Variants of a nanobody against an Arcobacteraceae helix-turn-helix protein

The target was a helix-turn-helix domain-containing protein from Arcobacteraceae.

Target sequence: MNVNFECLEKIPEIYNLLLLLQNEVKNKIEKRWLTTEELSVYIGYSKESIKNFIKDDELILNYHYYKKDRKNIFDKNAIDKWIMQDSNKNNTNNNDFIVNKLLNIAA

Starting nanobody (VHH), numbered sequentially along the chain: QVQLVESGGALVQPGGSLRLSCAASGFTSDIYVMRWYRQAPGKEREWVAGIKSTDNSPSYEDSVEGRFTISRDDARNTVYLQMNSLKPEDTAVYYCTKREYPRESGGSEEYWGQGTQVTVSS

Modelled complex:
């Protein structure tokens, strides 16, 4: 039976790598507040698209984001919920209203 | 279920005033945007004014700014559009909308009223 003690000498290095990995995982899991740039990277939309989402009331002040020191700071939890929601009911498309009105006339 | 009811539409002479009301019922979220749109016969619907529950900041389309005022009364769940200095080109069906942001769903839903007729003519 051969016992390789060379692996025991690597234990401090492995421990340090695990601490680094643990910290990186914790930072990703616990980061709640995103800048516009961080949000852009997080959800894969350009900064311009994010500005348009604000203009179009897809993202609303004091719910999805807040203003701090003239910066927009986004709540990751609200953004996650917003991403999971179907956005087909945007204010730019009111076809459901028009169809319902036409059906009422035909009836 | 949710319901929006507009009222206050009438026939008025040019230069007159009207106040439209939009009463909301059945909504459960304290986060919302309410807007007024209008549609004249044969024309596309256009945005007129809006107000948000989160910052109480009214906004207006350029042609009505200074003449129209949007306000809200949270105790009555009602939004008003005060229309002054009315012109014949303001003649349209006025629609109230509410976009609600339910916290549990994370998204938004938009609802429309049936409209109220405003006619400005001699």
């Amino acid at each position: 039976m051969n016992v390789n003690f060379e692996c025991l000498e690597k234990i401090p290095e492995i421990y340090n790598l695990l601490l680094l990995l643990q910290n990186e995982v914790k930072n990703k899991i616990e980061k709640r507040w995103l800048t516009t740039e961080e949000l852009s990277v997080y959800i894969g939309y350009s900064k311009e698209s994010i500005k348009n989402f604000i203009k179009d009331d897809e993202l609303i002040l004091n719910y999805h984001y807040y203003k701090k020191d003239r910066k927009n700071i986004f709540d990751k939890n609200a953004i996650d919920k917003w991403i999971m929601q179907d956005s087909n009911k945007n204010n730019t498309n009111n076809n459901d209203f028009i169809v319902n009105k036409l059906l009422n006339i035909a009836a | 279920q949710v319901q929006l009811v507009e009222s206050g539409g009438a026939l008025v002479q040019p230069g007159g005033s009207l106040r439209l009301s939009c009463a909301a019922s059945g909504f459960t979220s304290d986060i919302y945007v309410m807007r007024w749109y209008r549609q004249a016969p044969g024309k596309e619907r256009e945005w007129v004014a809006g107000i948000k529950s989160t910052d109480n900041s009214p906004s207006y389309e350029d042609s009505v700014e200074g003449r129209f005022t949007i306000s809200r009364d949270d105790a009555r769940n009602t939004v008003y559009l005060q229309m002054n200095s009315l012109k014949p080109e303001d003649t349209a069906v006025y629609y109230c909308t509410k976009r609600e942001y339910p916290r549990e769903s994370g998204g938004s839903e938009e609802y429309w009223g049936q409209g109220t007729q405003v006619t400005v003519s001699s």

All structures and effects on binding are computed estimates, and none was measured.

Trial 1 was K52H, in CDR2 of the binder. The predicted interaction with the target benefited greatly. K52 had formed a salt bridge with target D57 and rested against target I60, whereas H52 hydrogen-bonded to D57 and lay against that same residue. A compact polar ring may suit this spot beside the carboxylate better than a long, charged chain. The variant became the parent, the best design so far and the basis for further edits.

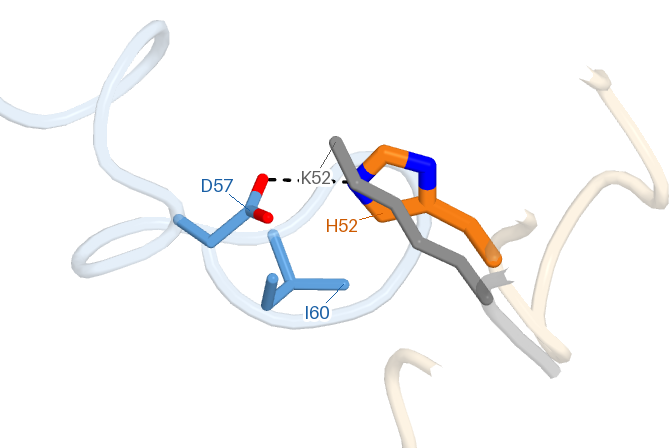
K52H, with the old side chain in gray, the new one in orange, and target D57 and I60 in blue. The close-ups each come from a single predicted structure, whose polar contacts are dashed; the description keeps to bonds found in a majority of the models.

Trial 2 was Y101L, in CDR3. Against the parent, the prediction came out far worse. Y101 had hydrogen-bonded to the backbone of target D57 and packed against target I60 and Y63. With leucine, the binder could not be placed reliably. Leucine is hydrophobic but has neither ring nor hydroxyl, and either loss could have mattered. Y101 stayed.

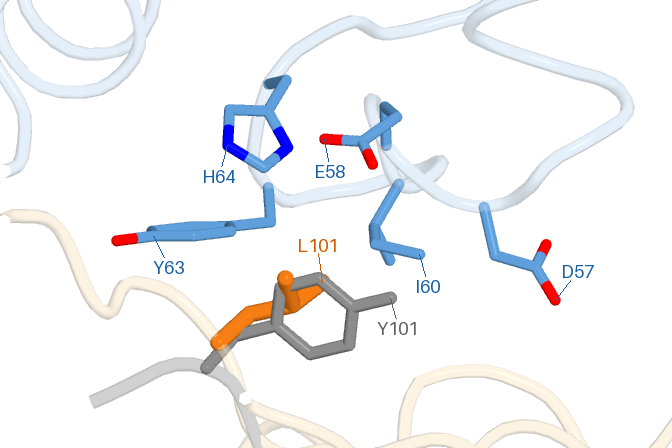
Y101L laid onto the parent's pose, with target D57, E58, I60, Y63 and H64.

Trial 3 was Y101W. With this edit, the binder was expected to bind much less tightly, and no dependable pose emerged. Aromatic character alone was apparently not enough. The larger indole may not fit against target I60 and Y63 while also reaching the D57 backbone, as tyrosine had. The edit was dropped.

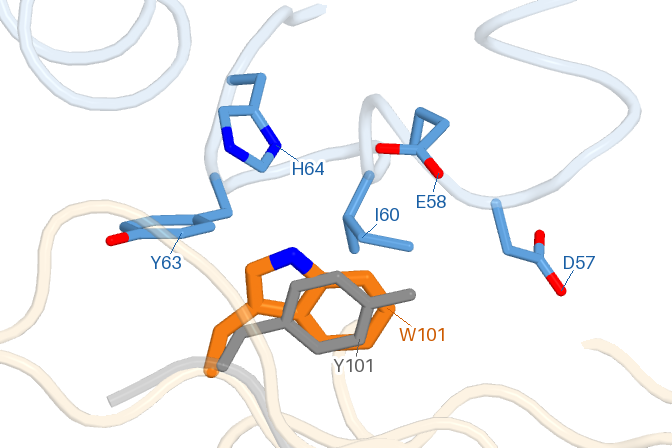
Y101W placed on the parent's pose, near target D57, E58, I60, Y63 and H64.

Trial 4 was H52Y. In silico, affinity declined relative to the parent. Y52 kept both the hydrogen bond and the packing with target D57 and also reached target I60, while binder R103 lost its backbone hydrogen bond to target Y63. The local contacts did not explain the decline, though the bulkier ring may have been harder to accommodate. H52 was retained.

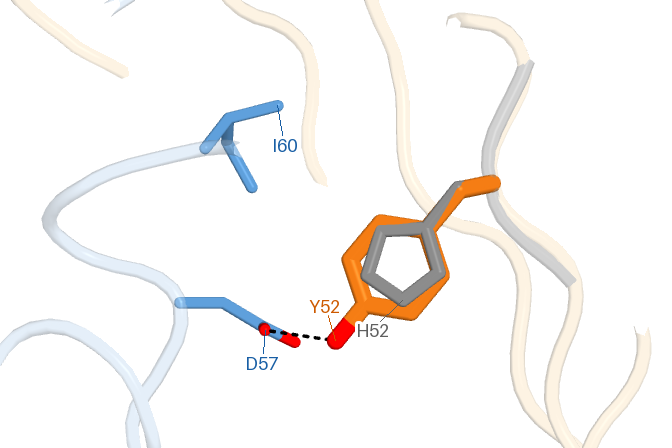
H52Y beside target D57 and I60, with the parent laid onto the new pose.

Trial 5 was Y101H. For this binder, the edit was predicted to hinder binding severely, and the modelled complex was too uncertain to interpret. Histidine offers a ring and a hydrogen-bond donor, but it is shorter and more polar than tyrosine. It probably could not both cover target I60 and Y63 and reach the D57 backbone. The parent stood.

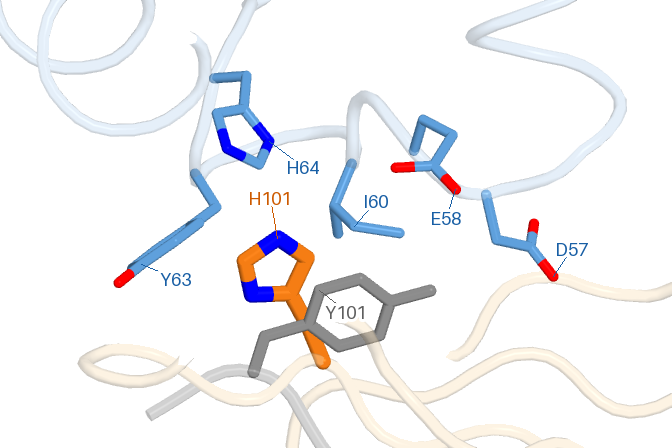
Y101H among target D57, E58, I60, Y63 and H64.

Trial 6 was G107Y, in CDR3. It pushed predicted binding sharply downward. G107 had only grazed target Q85, and the tyrosine variant had no trustworthy placement. There may have been no room for a ring, or the loop may have needed backbone angles that glycine adopts most easily. G107 was kept.

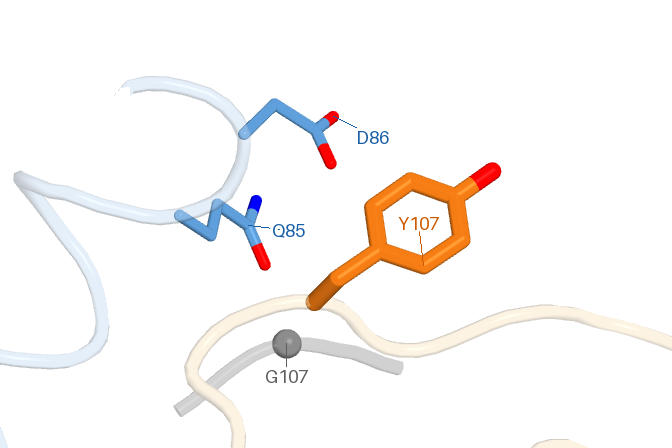
G107Y laid onto the parent's pose, with target Q85 and D86.

Trial 7 was R35Y, in CDR1. The modelled interaction suffered. The salt bridge from R35 to target D57 gave way to a hydrogen bond from Y35, and binder R99 gained a hydrogen bond to the D57 backbone. These did not appear to compensate, which suggested that a positive charge was useful at position 35. The edit was not carried forward.

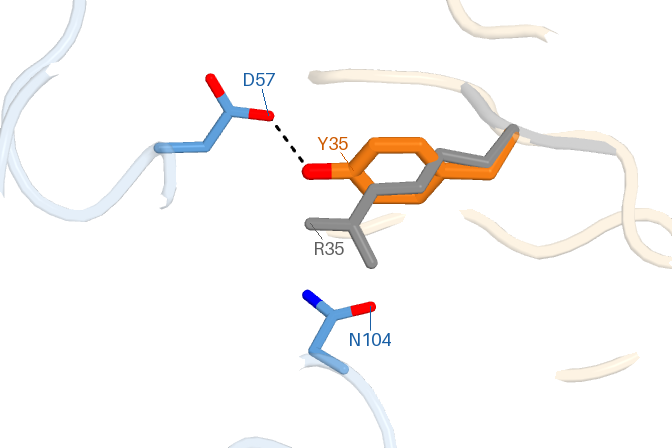
R35Y with target D57 and N104, the parent superposed on the new pose.

Trial 8 was R99N, in CDR3. The computed result was much worse than the parent's. R99 had formed a salt bridge with target E58, and without it the binder's position was uncertain. Asparagine is short and neutral, so it presumably offered neither the reach nor the charge to pair with that glutamate. R99 stayed.

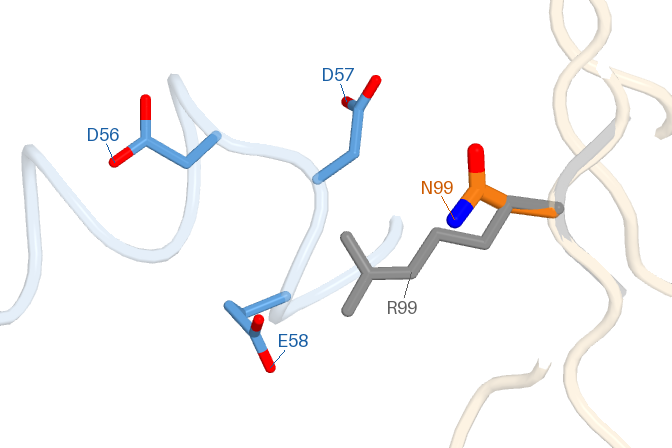
R99N placed on the parent's pose, with target D56, D57 and E58.

Trial 9 was H52R. The binder was expected to bind far less tightly. R52 lay against target I60 but gave up histidine's contacts with target D57. Added packing elsewhere, of binder V33 on target I60 and binder Y101 on target H64, did not rescue it. Together with the starting lysine, this argued against long cationic side chains at position 52, despite the nearby acid. The parent was unchanged.

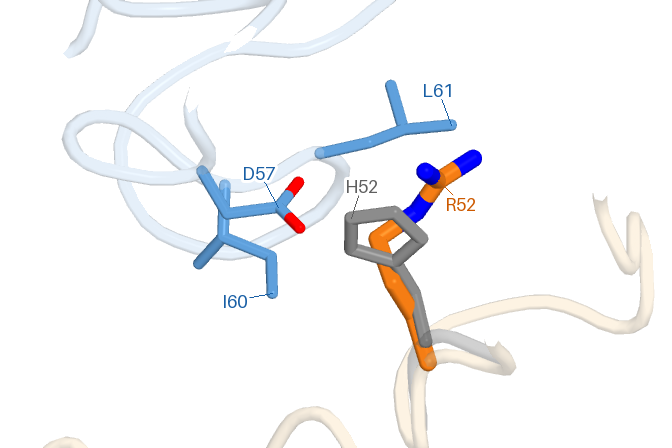
H52R with target D57, I60 and L61, the parent laid onto the new pose.

Trial 10 was H52T. Computed affinity fell steeply relative to the parent, and no reliable binding arrangement was found. Threonine can donate a hydrogen bond, but its short, branched side chain probably could not reach target D57 or cover it as the histidine ring had. The edit was discarded.

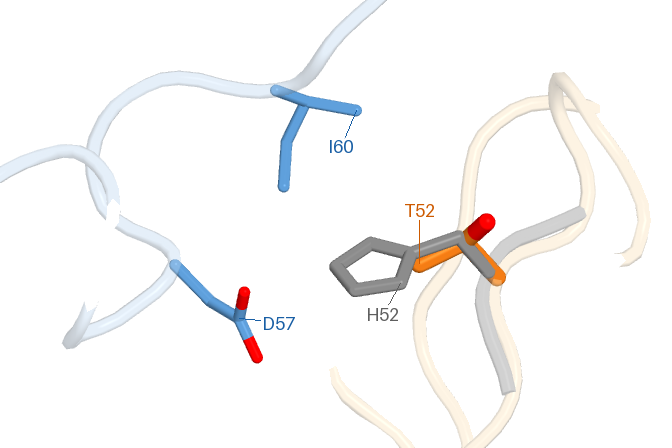
H52T set onto the parent's pose, beside target D57 and I60.

Trial 11 was T54S, in CDR2. The edit was predicted to hinder binding greatly. T54 had packed against target I60, hydrogen-bonded to the backbone of target L61, and bonded through its own backbone to target N62. S54 merely rested on L61, although binder Y101 gained contact with target H64. Threonine's extra methyl group may have supplied packing while orienting the residue for its hydrogen bonds. T54 was retained.

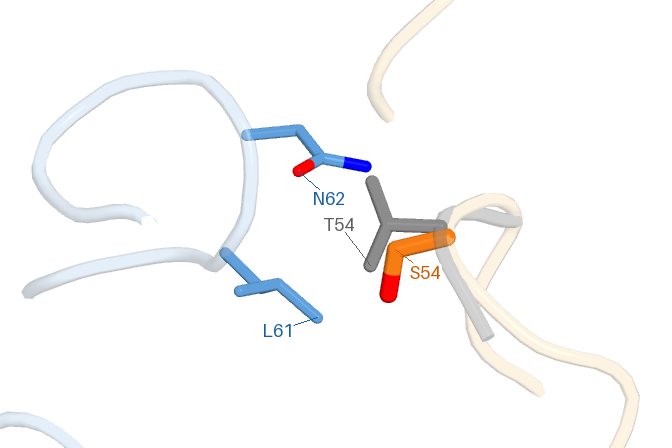
T54S with target L61 and N62, the parent superposed on the new pose.

Trial 12 was R103P, in CDR3. It moved predicted binding downward. The backbone hydrogen bond from R103 to target Y63 disappeared, P103 settled against target Q85, and in the shifted pose binder R35 gained a hydrogen bond to the backbone of target D56. Proline lacks an amide hydrogen and restricts the backbone, so it may have bent the loop unfavorably. The parent stood.

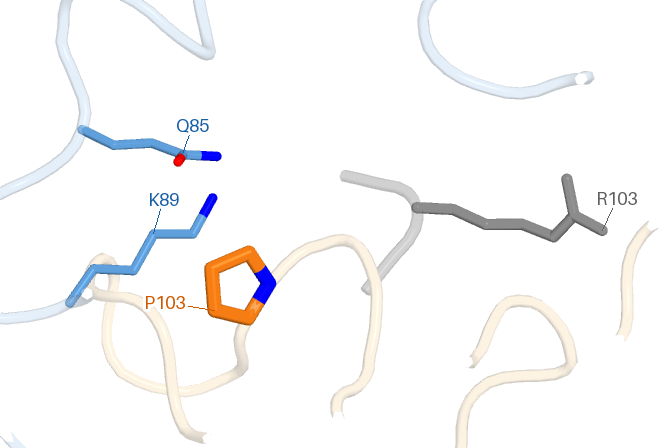
R103P with target Q85 and K89, the parent laid onto the new pose.

Trial 13 was G106F, also in CDR3. The predicted interaction suffered badly. G106 had made only glancing contact with target Y63, K81, W82 and Q85, and the variant could not be positioned with confidence. As at position 107, a glycine near the target did not necessarily mark a pocket to fill, and its small size or flexibility may have been what the loop needed. G106 stayed.

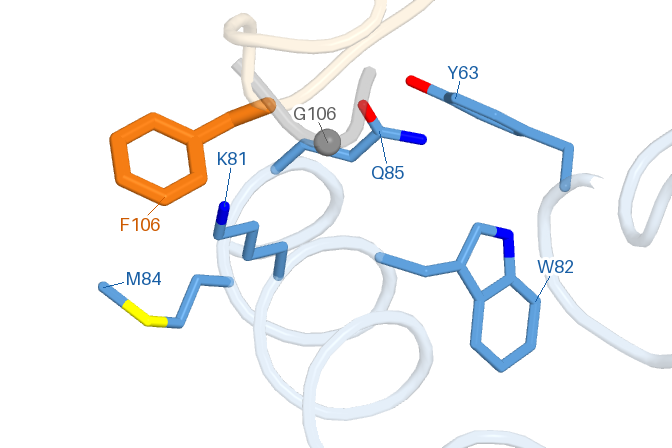
G106F among target Y63, K81, W82, M84 and Q85.

Trial 14 was Y101V. Compared with the parent, it was predicted to be far worse, and it yielded no credible pose. Valine has no side-chain donor for the backbone of target D57 and much less surface to lay over target I60 and Y63. Read alongside leucine, tryptophan and histidine, it suggested that the site depended on tyrosine's particular combination of ring and hydroxyl. Y101 was kept.

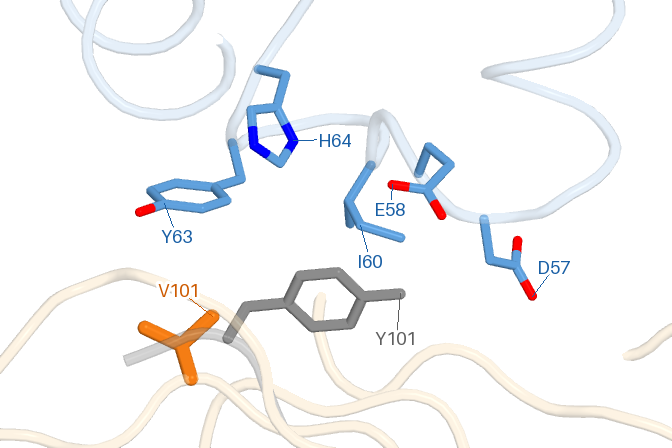
Y101V laid onto the parent's pose, near target D57, E58, I60, Y63 and H64.

Trial 15 was R35K. With this edit, the binder was expected to bind more tightly. K35 preserved the salt bridge to target D57, while binder H52 stopped packing against D57 and binder R103 lost its backbone hydrogen bond to target Y63. These contacts did not account for the gain. Possibly lysine delivered the charge that tyrosine had lacked with less bulk than arginine. This variant became the parent.

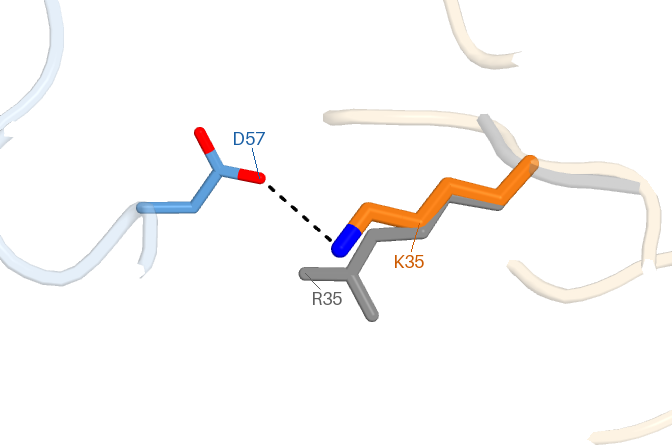
R35K beside target D57, with the preceding design laid onto the new pose.

Trial 16 was P102Y, in CDR3. In silico, affinity improved over the parent. P102 had scarcely met target Y63, whereas Y102 made a backbone hydrogen bond to it and packed against target D96. The pose shifted, with binder R103 coming to rest on Y63 and binder R99 losing a hydrogen bond to the backbone of target D56. The gain could have come from a freer backbone, the added ring, or both. The edit was carried forward with K52H and R35K.

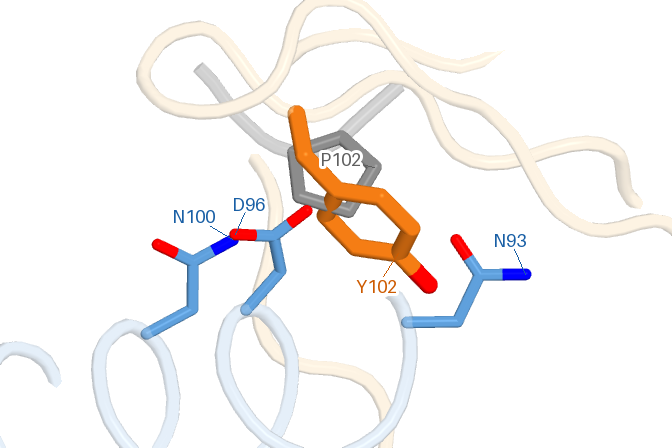
P102Y with target N93, D96 and N100, the preceding design superposed on the new pose.

Trial 17 was H52F. It was predicted to hinder binding strongly and left the binder without a convincing pose. H52 had hydrogen-bonded to target D57, which the phenylalanine side chain cannot do. Tyrosine had kept that bond and cost less, albeit in an earlier parent, so a polar group on the ring seemed important. H52 stayed.

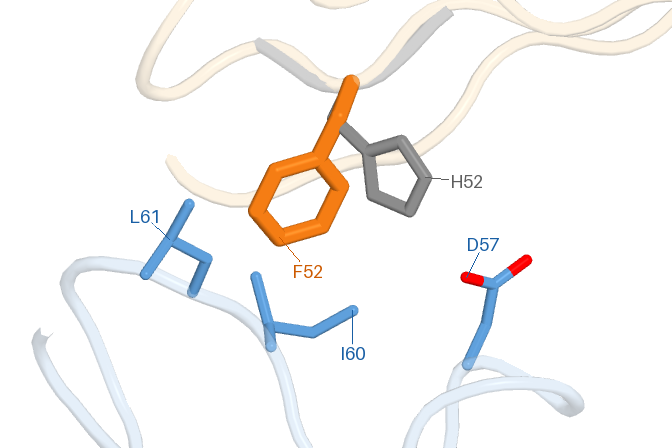
H52F placed on the parent's pose, with target D57, I60 and L61.

Trial 18 was R103E. The charge reversal pushed modelled binding downward. Like R103, E103 packed against target Y63 and made a backbone hydrogen bond to target K81. The pose moved, however, and binder Y102 lost its backbone hydrogen bond to Y63, while binder R99 regained its bond to the target D56 backbone and binder Y101 met target H64. The lost bond or the added negative charge near an acidic surface may have been responsible, since the residue's own contacts gave no explanation. The edit was dropped.

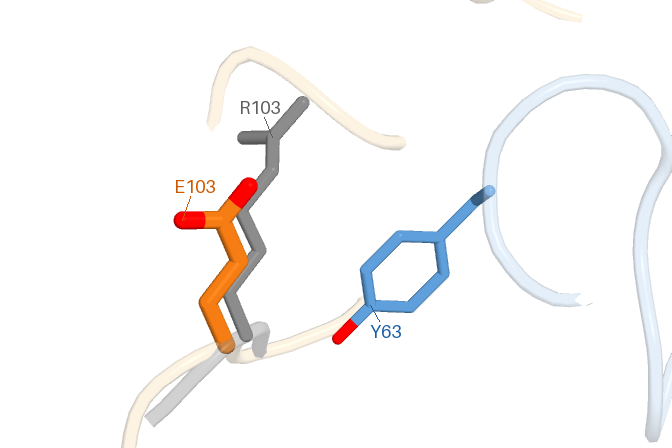
R103E beside target Y63.

Trial 19 was S105T, in CDR3. The predicted interaction was essentially unaffected. S105 had hydrogen-bonded to target D96, while T105, in a shifted pose, only brushed target K81 and Q85. That hydrogen bond may have contributed little, or the shift may have offset its loss. S105 was retained.

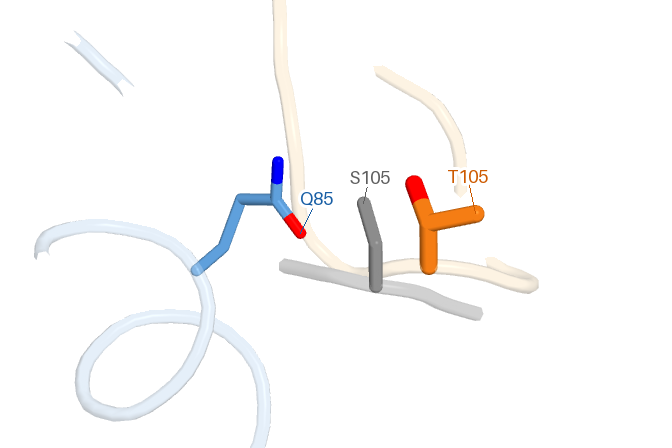
S105T beside target Q85, with the parent laid onto the new pose.

The best design overall was the trial 16 variant, carrying R35K, K52H and P102Y. It was predicted to bind far better than the starting nanobody, with moderate confidence in the modelled interface.

Final sequence: QVQLVESGGALVQPGGSLRLSCAASGFTSDIYVMKWYRQAPGKEREWVAGIHSTDNSPSYEDSVEGRFTISRDDARNTVYLQMNSLKPEDTAVYYCTKREYYRESGGSEEYWGQGTQVTVSS

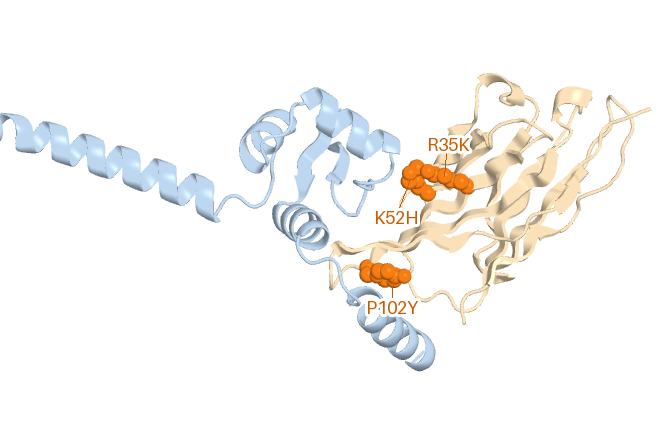
The whole final complex, with the target in pale blue, the binder in pale orange, and side chains that differ from the start as orange spheres.

Taken together, the predictions favored a binder that engaged the target's stretch from D57 to Y63 with closely fitted side chains. Target D57 was best served by a positive charge at binder position 35, lysine ahead of arginine, and by a compact hydrogen-bonding ring at position 52, where histidine gave the largest gain. Target E58 appeared to want the charge and reach of binder R99. Around target I60, the predictions favored threonine at binder position 54, bonding to target L61 and N62, and tyrosine at position 101, covering target I60 and Y63 while bonding to the D57 backbone.

Further along CDR3, they preferred tyrosine to proline at position 102, against target Y63 and D96, and arginine to proline or glutamate at position 103. Position 105 accepted serine or threonine. In the final model, binder V2 and T28 also lay against target F97, and binder I31, V33, D55 and E104 made further contacts, but their importance was not tested.

The changes predicted to be most costly were long cations, threonine or phenylalanine at binder position 52, serine at 54, asparagine at 99, every replacement tried for Y101, and bulky aromatic rings in place of G106 or G107.